# Mutating a minibinder against a DUF427 protein

The target is a DUF427 domain-containing protein from Gammaproteobacteria.

Target sequence: MSHLCIRLINSDELLVSADAGQVQQIEGNYYIHPDCIDKDKFETSDRIYNCPVKGTSYWVDVKTKRGYLNDICWVYPDPLPDYRHIAGWYGFYPEQRKYEIEI

Starting binder: QPRKRMSEEDIEAFARLIRELLARGLPLPPGHYGNRDAYRRALEEAVKTGKPVDMSGVERLDAAPPPPP

Predicted complex (target, then binder):
Amino acid sequence: MSHLCIRLINSDELLVSADAGQVQQIEGNYYIHPDCIDKDKFETSDRIYNCPVKGTSYWVDVKTKRGYLNDICWVYPDPLPDYRHIAGWYGFYPEQRKYEIEI
Amino acid sequence: QPRKRMSEEDIEAFARLIRELLARGLPLPPGHYGNRDAYRRALEEAVKTGKPVDMSGVERLDAAPPPPP
């Protein structure tokens, strides 16, 4: 893989564009380097998930041209030690009704 | 619909509380939670008292979790 895009479903709008070095695939999910995340569009919300293995994560919403979408991705800002390599990276399900991942 | 924001300052404050609790062997109950202010108060009380974190007064949310590892 040389490049990854995440595109809003049935749309020309790109949500994410990342080079291979800005992507990790962990337990089937894609983790995207924070530099690929437009902080004007992606907003970390107060919806919290406490994972017994990875630590505390926050769900992230996104502003799109077609409206606001809740829970498009998640982030672990300070994960448990075994998962420090994803600290601050944004996690995306590989299959999701709201977007398509293009490699 | 937009939810309440977690600012960088909010995230850092929570991270400090969580690190302190984990250092004392006080784990966080698993699951999805909302009501940022109630969540923060529950963590602060546990740090203050050294007793297990009590999330009973914190709103639980419908599940859409990341997959477990």

Every structure and every effect on binding described here comes from computational prediction, not from measurement.

## 1. Leu22 and Leu61

The binder receives isoleucine in place of Leu22, a first-helix residue that grazes target Leu80, and glutamine in place of Leu61, a loop residue resting on target Arg47.

The variant is about level by the score, so the starting design remains the baseline, the best design so far. Ile22 stays marginal, while Gln61 keeps the Arg47 contact and adds a hydrogen bond, with no evident benefit.

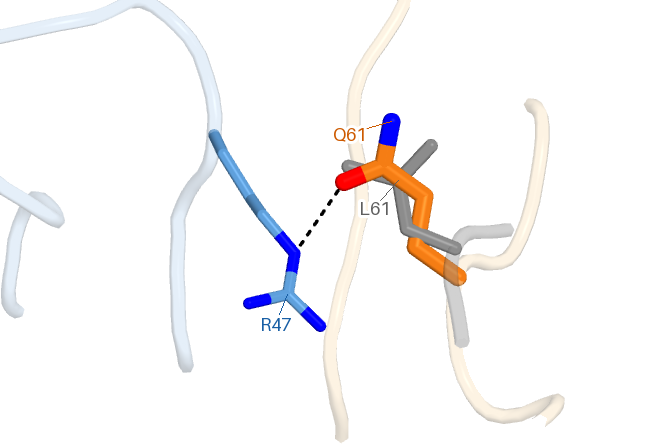
Glutamine in place of Leu61 beside target Arg47, with the old side chain gray, the new one orange and the target blue. Here and below, any dashes link polar atoms that lie close in one sampled model; the discussion ignores those that don't recur across predictions.

## 2. Lys4, Ile11, Phe14 and Pro66

In the loops, proline replaces Lys4, whose backbone pairs with target Asp46, and alanine replaces Pro66, which lies against target Tyr49 and Trp59. In the first helix, leucine replaces Ile11, which touches target Tyr58 and Pro77, and tryptophan replaces Phe14, which skims target Ile48 and Tyr58.

The result is a predicted loss. Pro4 preserves the backbone bond and Trp14 leans on Ile48, but Leu11 leaves Pro77, and Ala66 exchanges its aromatic partners for target Tyr93. Lost packing may be responsible, though no mutation is isolated.

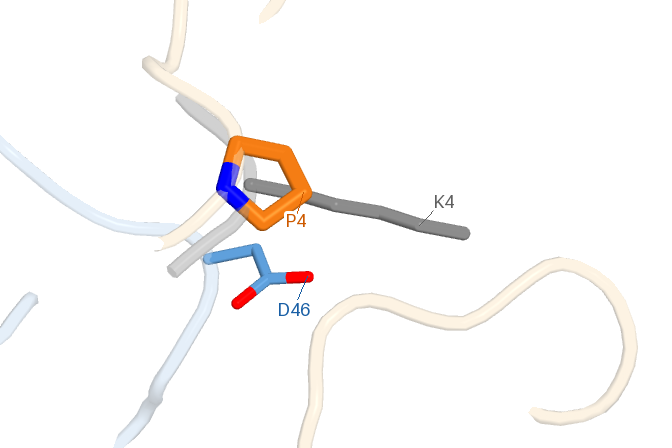
Proline in place of Lys4, with target Asp46.

## 3. Arg5 and Ala64

This variant puts tyrosine in place of Arg5, which forms a salt bridge from the N-terminal loop to target Glu43. In the C-terminal tail, leucine replaces Ala64, which only just reaches target Arg47.

The pair is superior by the score and becomes the baseline. Tyr5 lies across target Glu43, Ser45 and Asp61, hydrogen bonding to the last, and Leu64 settles against Arg47. Arginine's hydrocarbon stem can suit a leucine, so either mutation could be helping.

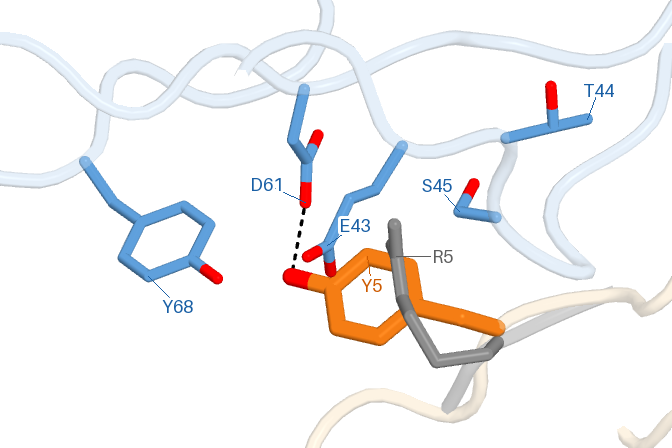
Tyrosine in place of Arg5, with target Glu43, Ser45 and Asp61.

## 4. Leu28 and Gly31

In the binder's central loop, arginine replaces Leu28, which touches target Asn50, and alanine replaces Gly31, whose backbone hydrogen bonds to that of Asn50.

These mutations are predicted to destabilize the complex. Arg28 turns to target Leu80 and Ala31 to target Pro52, while binder His32 takes over the Asn50 backbone bond and leaves target Tyr49. The loop seems to slip, perhaps because it needs glycine's small size and flexibility.

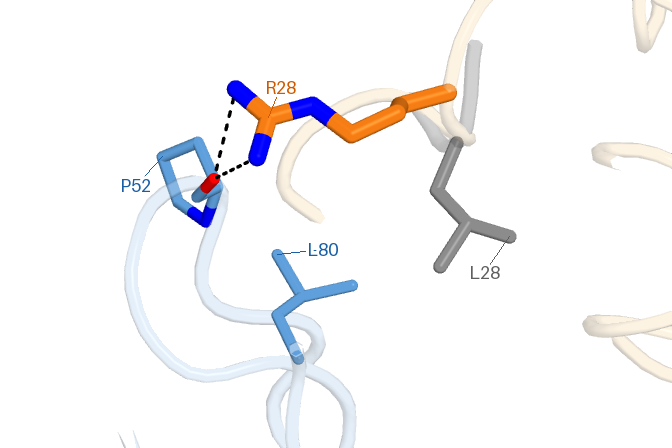
Arginine in place of Leu28 near target Pro52 and Leu80, with the old binder overlaid on the new pose.

## 5. Phe14, Ala15, Arg36 and Leu61

Tyrosine replaces Phe14, in faint contact with target Tyr58, and glycine replaces Ala15, which sits against target Asp78. Another tyrosine replaces second-helix Arg36, which touches target Asp46 and bonds to it through the backbone. Isoleucine replaces Leu61 beside target Arg47.

The variant is inferior by the score. Tyr14 finds target Ile48 and Thr56, but Gly15 and Tyr36 make no lasting contact, and Ile61 nearly lets go of Arg47. Those losses probably outweigh the new packing, and glycine also tends to weaken helices.

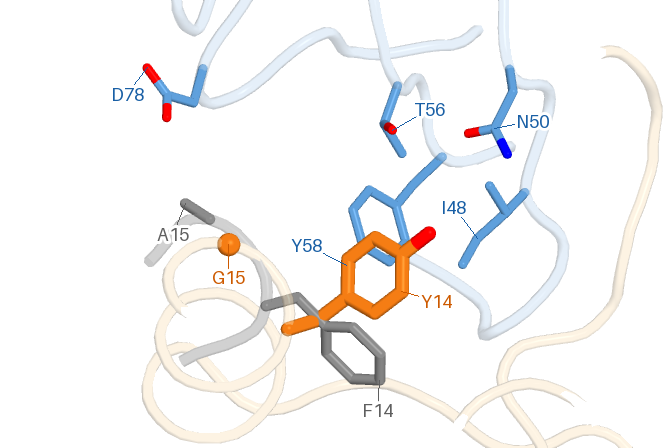
Tyrosine in place of Phe14 and glycine in place of Ala15, with target Ile48, Thr56, Tyr58 and Asp78.

## 6. Tyr5 and Met6

Leucine goes in place of Tyr5, the partner of target Glu43, Ser45 and Asp61. Isoleucine replaces Met6, which pairs backbones with target Thr44 and nestles among Thr44, Asp46 and Tyr58.

A predicted loss follows. Leu5 retains only Glu43 and has no hydroxyl to offer Asp61. Ile6 holds the backbone bond but trades Asp46 for Ser45. A purely hydrophobic residue at position 5 may be a poor match for this acidic patch.

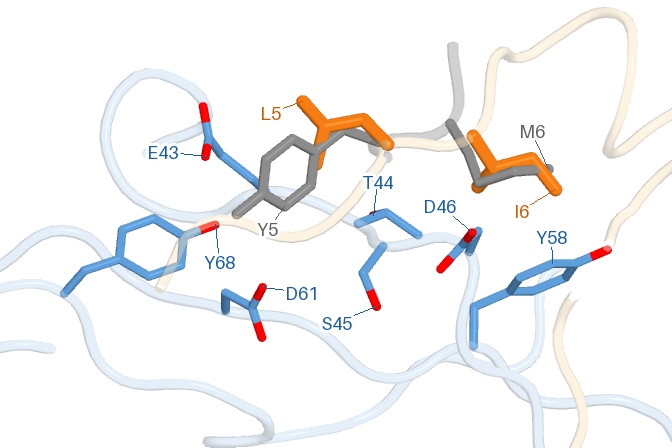
Leucine in place of Tyr5 and isoleucine in place of Met6, with target Glu43, Thr44, Tyr58 and Asp61.

## 7. Lys4 and Gly31

Tyrosines replace Lys4 and Gly31, loop residues that pair with the target backbone at Asp46 and Asn50 respectively.

The predicted loss is large. Tyr4 keeps its backbone bond, but the new Tyr31 gives up its own and rests on target Tyr49. Binder His32 also displaces Tyr33 as the backbone partner of target Ile48. As in variant 4, removing the glycine accompanies a shifted loop, making it the likelier culprit.

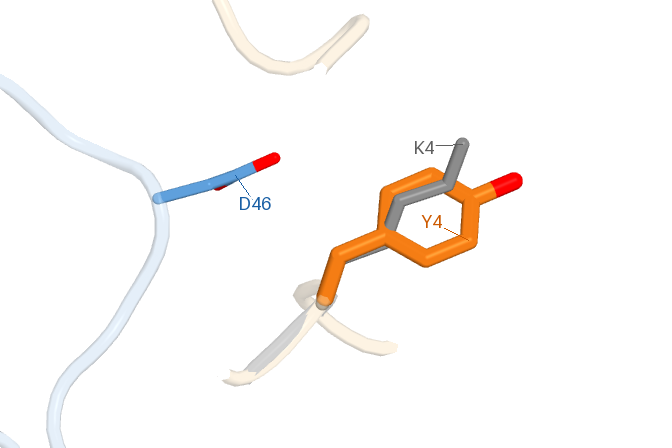
Tyrosine in place of Lys4, with target Asp46.

## 8. Pro65 and Pro67

The tail takes asparagine in place of Pro65, currently against target Trp59, and alanine in place of Pro67, against target Tyr49.

This is predicted to stabilize the complex, and both mutations carry forward. Asn65 touches target Tyr93, and the Ala67 backbone hydrogen bonds to it. Binder His32 loses its bond to Trp59, but binder Pro69 now meets target Tyr49, Trp59 and Trp74. A less rigid tail plausibly lets this terminal proline reach the aromatic rings, which are good partners for its own ring.

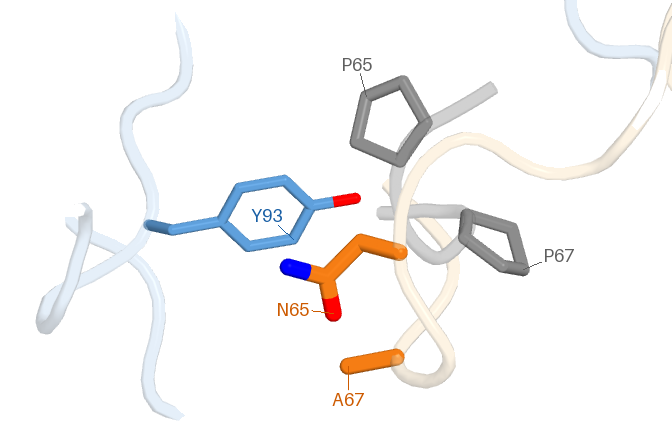
Asparagine in place of Pro65 and alanine in place of Pro67 near target Tyr93, with the old binder overlaid on the new pose.

## 9. Tyr5, Ile18, Asn35 and Arg36

Arginine returns in place of Tyr5, which bonds to target Asp61, and glutamine replaces first-helix Ile18, which touches target Thr56. Aspartate replaces Asn35 and lysine replaces Arg36, in light and closer contact with target Asp46 respectively.

The combination is a predicted gain and becomes the baseline. Arg5 restores the salt bridge to target Glu43, Gln18 keeps Thr56 while hydrogen bonding to target Tyr58, and the Lys36 backbone bonds to Asp46. These polar contacts may outweigh the repulsion expected between Asp35 and Asp46, but the credit cannot be divided.

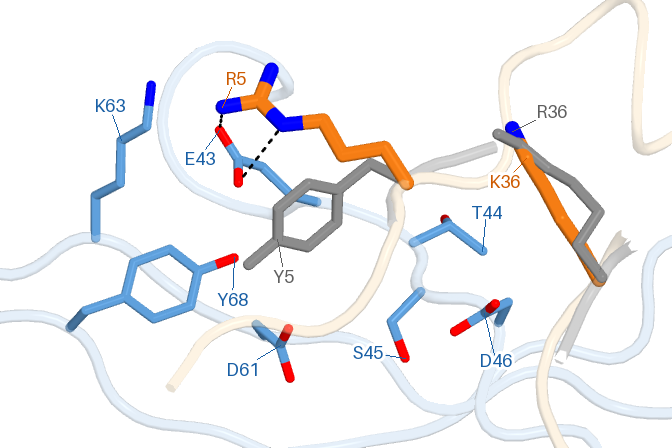
Arginine in place of Tyr5 and lysine in place of Arg36, with target Glu43, Asp46 and Asp61.

## 10. Met6 and Ile11

Asparagine replaces Met6, which contacts target Thr44, Ser45, Asp46 and Tyr58. Glycine replaces Ile11, which touches target Pro77.

The variant is far inferior by the score. The binder cannot be placed reliably on the target, so there are no new contacts to interpret. Stripping out both hydrophobic side chains may remove an anchor, and glycine may also loosen the helix.

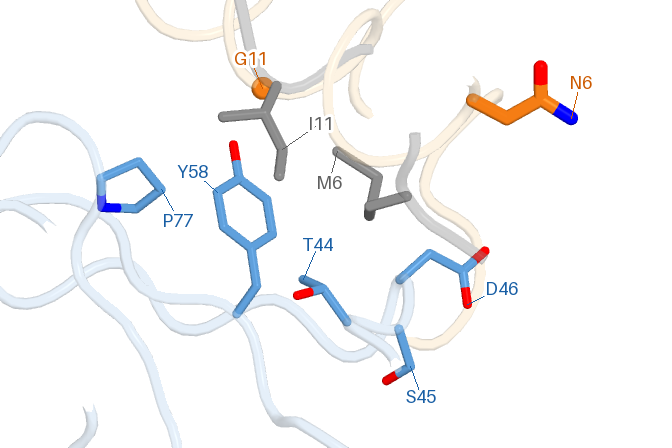
Asparagine in place of Met6 and glycine in place of Ile11, overlaid on the baseline pose near target Thr44, Tyr58 and Pro77.

## 11. Arg5, Arg19, Pro29 and Tyr39

Proline replaces Arg5 and asparagine replaces first-helix Arg19, the salt-bridge partners of target Glu43 and Asp78. Lysine replaces Pro29, whose backbone bonds to target Asn50. Glutamate replaces second-helix Tyr39, which lies on target Ile48 and Asn50 and bonds to the latter.

Together they are predicted to destabilize the complex severely. Glu39 still touches Ile48 and bonds to Asn50, but Pro5, Asn19 and Lys29 make only glancing contact. Losing both salt bridges and a central-loop hydrogen bond is a likely explanation.

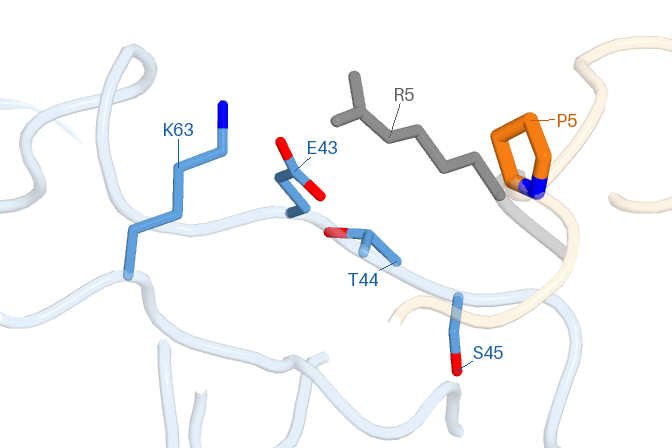
Proline in place of Arg5, with target Glu43, Thr44 and Ser45.

## 12. Arg5, Leu22, Lys36 and Leu61

Here histidine replaces Arg5, tyrosine replaces Leu22, asparagine replaces Lys36 and valine replaces Leu61. The old residues contact target Glu43, Leu80, Asp46 and Arg47, in that order.

The outcome is a large predicted loss. His5 and Asn36 bond to the target backbone at Thr44 and Asp46, and Tyr22 spans target Leu80 and Pro81. These additions apparently cannot make up for the missing Glu43 salt bridge, the shorter valine's faint contact with Arg47, and binder Gln18's lost bond to target Tyr58.

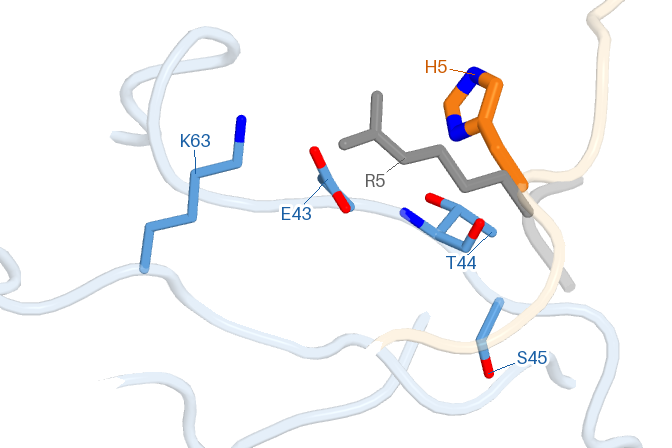
Histidine in place of Arg5, with target Glu43, Thr44 and Ser45.

## 13. Gln18 and Tyr39

Tryptophan goes in place of Gln18, which touches target Thr56 and bonds to target Tyr58. Glutamine replaces Tyr39, the partner of target Ile48 and Asn50.

By the score, this variant is inferior. Despite its bulk, Trp18 only brushes Thr56. Gln39 keeps Ile48 but leaves Asn50, bonding to the target backbone at Asp46 instead. The original side chains probably place their hydrogen bonds better.

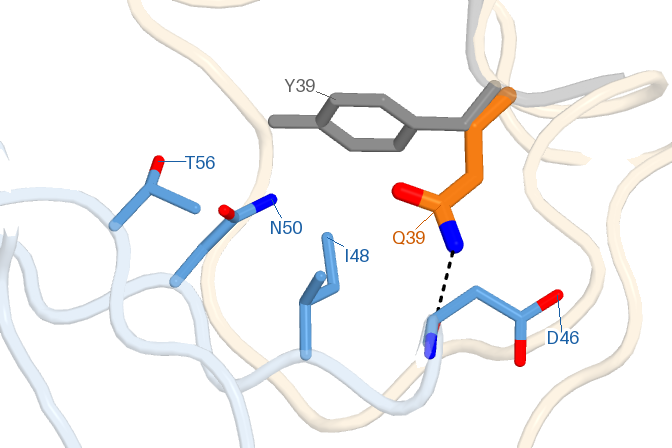
Glutamine in place of Tyr39, with target Asp46, Ile48 and Asn50.

## 14. Lys4 and Pro29

Tyrosines replace Lys4 and Pro29, whose backbones hydrogen bond to target Asp46 and Asn50.

The pair is predicted to destabilize the complex greatly. Tyr4 retains its contacts, but Tyr29 loses its bond, binder Leu28 leaves Asn50, and binder Gln18 leaves target Thr56 and Tyr58. Proline's rigidity may hold the central loop in shape, which would also fit variant 11. Still, Tyr4 has now appeared in two large predicted losses and cannot be cleared.

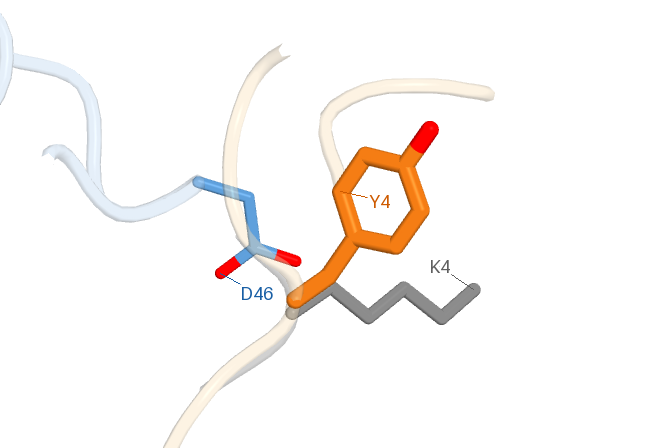
Tyrosine in place of Lys4, beside target Asp46.

## 15. Pro2 and Leu28

Histidine replaces Pro2, which has no persistent target contact, and arginine replaces Leu28, which rests on target Asn50.

Predicted stability is essentially unchanged, and the baseline stays. His2 touches target Tyr68, Arg28 bonds to target Thr56, and binder Gln18 moves its bond from target Tyr58 to Thr56. Tolerance of Arg28 here points toward the Gly31 mutation as the problem in variant 4, although the baselines differ.

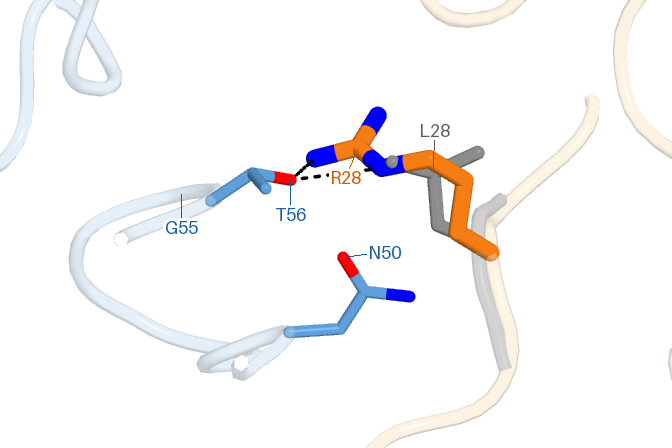
Arginine in place of Leu28, with target Asn50, Gly55 and Thr56.

## 16. Ile11 and Ala67

Leucines replace Ile11, which touches target Pro77, and Ala67, whose backbone bonds to target Tyr93.

The variant roughly ties by the score and is not kept. Leu11 shifts to target Tyr58, perhaps exchanging one hydrophobic contact for a comparable one. Leu67 keeps the Tyr93 bond, which does not involve its side chain.

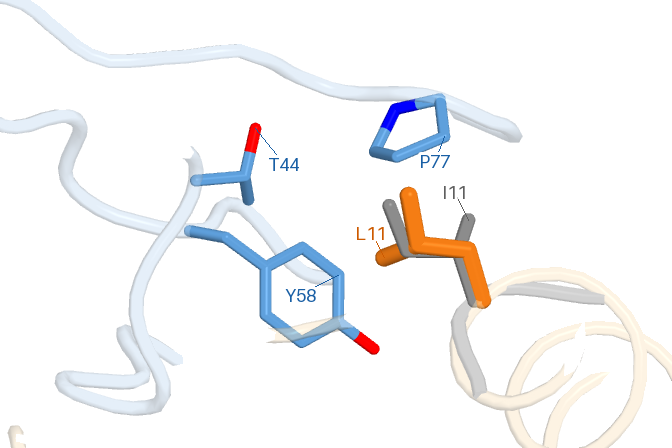
Leucine in place of Ile11, with target Thr44, Tyr58 and Pro77.

## What this target wants from a binder

The best design is variant 9, far superior to the start by the score. It carries Gln18, Asp35, Lys36, Leu64, Asn65 and Ala67, with position 5 back at arginine.

Final binder: QPRKRMSEEDIEAFARLQRELLARGLPLPPGHYGDKDAYRRALEEAVKTGKPVDMSGVERLDALNPAPP

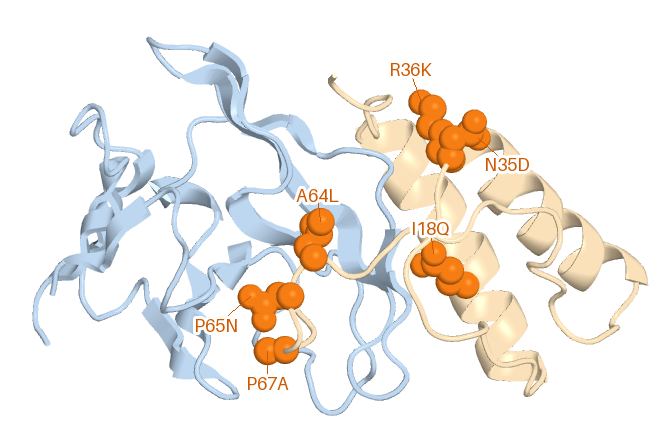
The final complex, with the target pale blue, the binder pale orange and side chains that differ from the start as orange spheres.

Mutations always came in groups, so preferences at single positions are inferences. The predictions favor a binder that pairs backbones with the target, joining binder Lys4, Met6, Gly31 and Tyr33 to target Asp46, Thr44, Asn50 and Ile48 respectively. A rigid Pro29 and a small Gly31 appear to keep the central loop aligned.

Around that framework, they favor hydrophobic side chains at binder positions 6 and 11, near target Tyr58 and Pro77, and arginines at 5 and 19, facing target Glu43 and Asp78. Tyrosine also seems workable at 5. Binder Gln18 and Tyr39 combine packing with hydrogen bonds to target Tyr58 and Asn50. In the tail, the favored pattern has side chains at 61 and 64 long enough to reach target Arg47, and non-proline residues at 65 and 67, with Pro69 against target Tyr49, Trp59 and Trp74.

The predictions argue against replacing Pro29 or Gly31, putting glycine in the first helix, or leaving the target's acidic residues without partners. They also give little support to adding aromatic bulk at positions 4, 14 or 18, where every variant that did so was inferior by the score.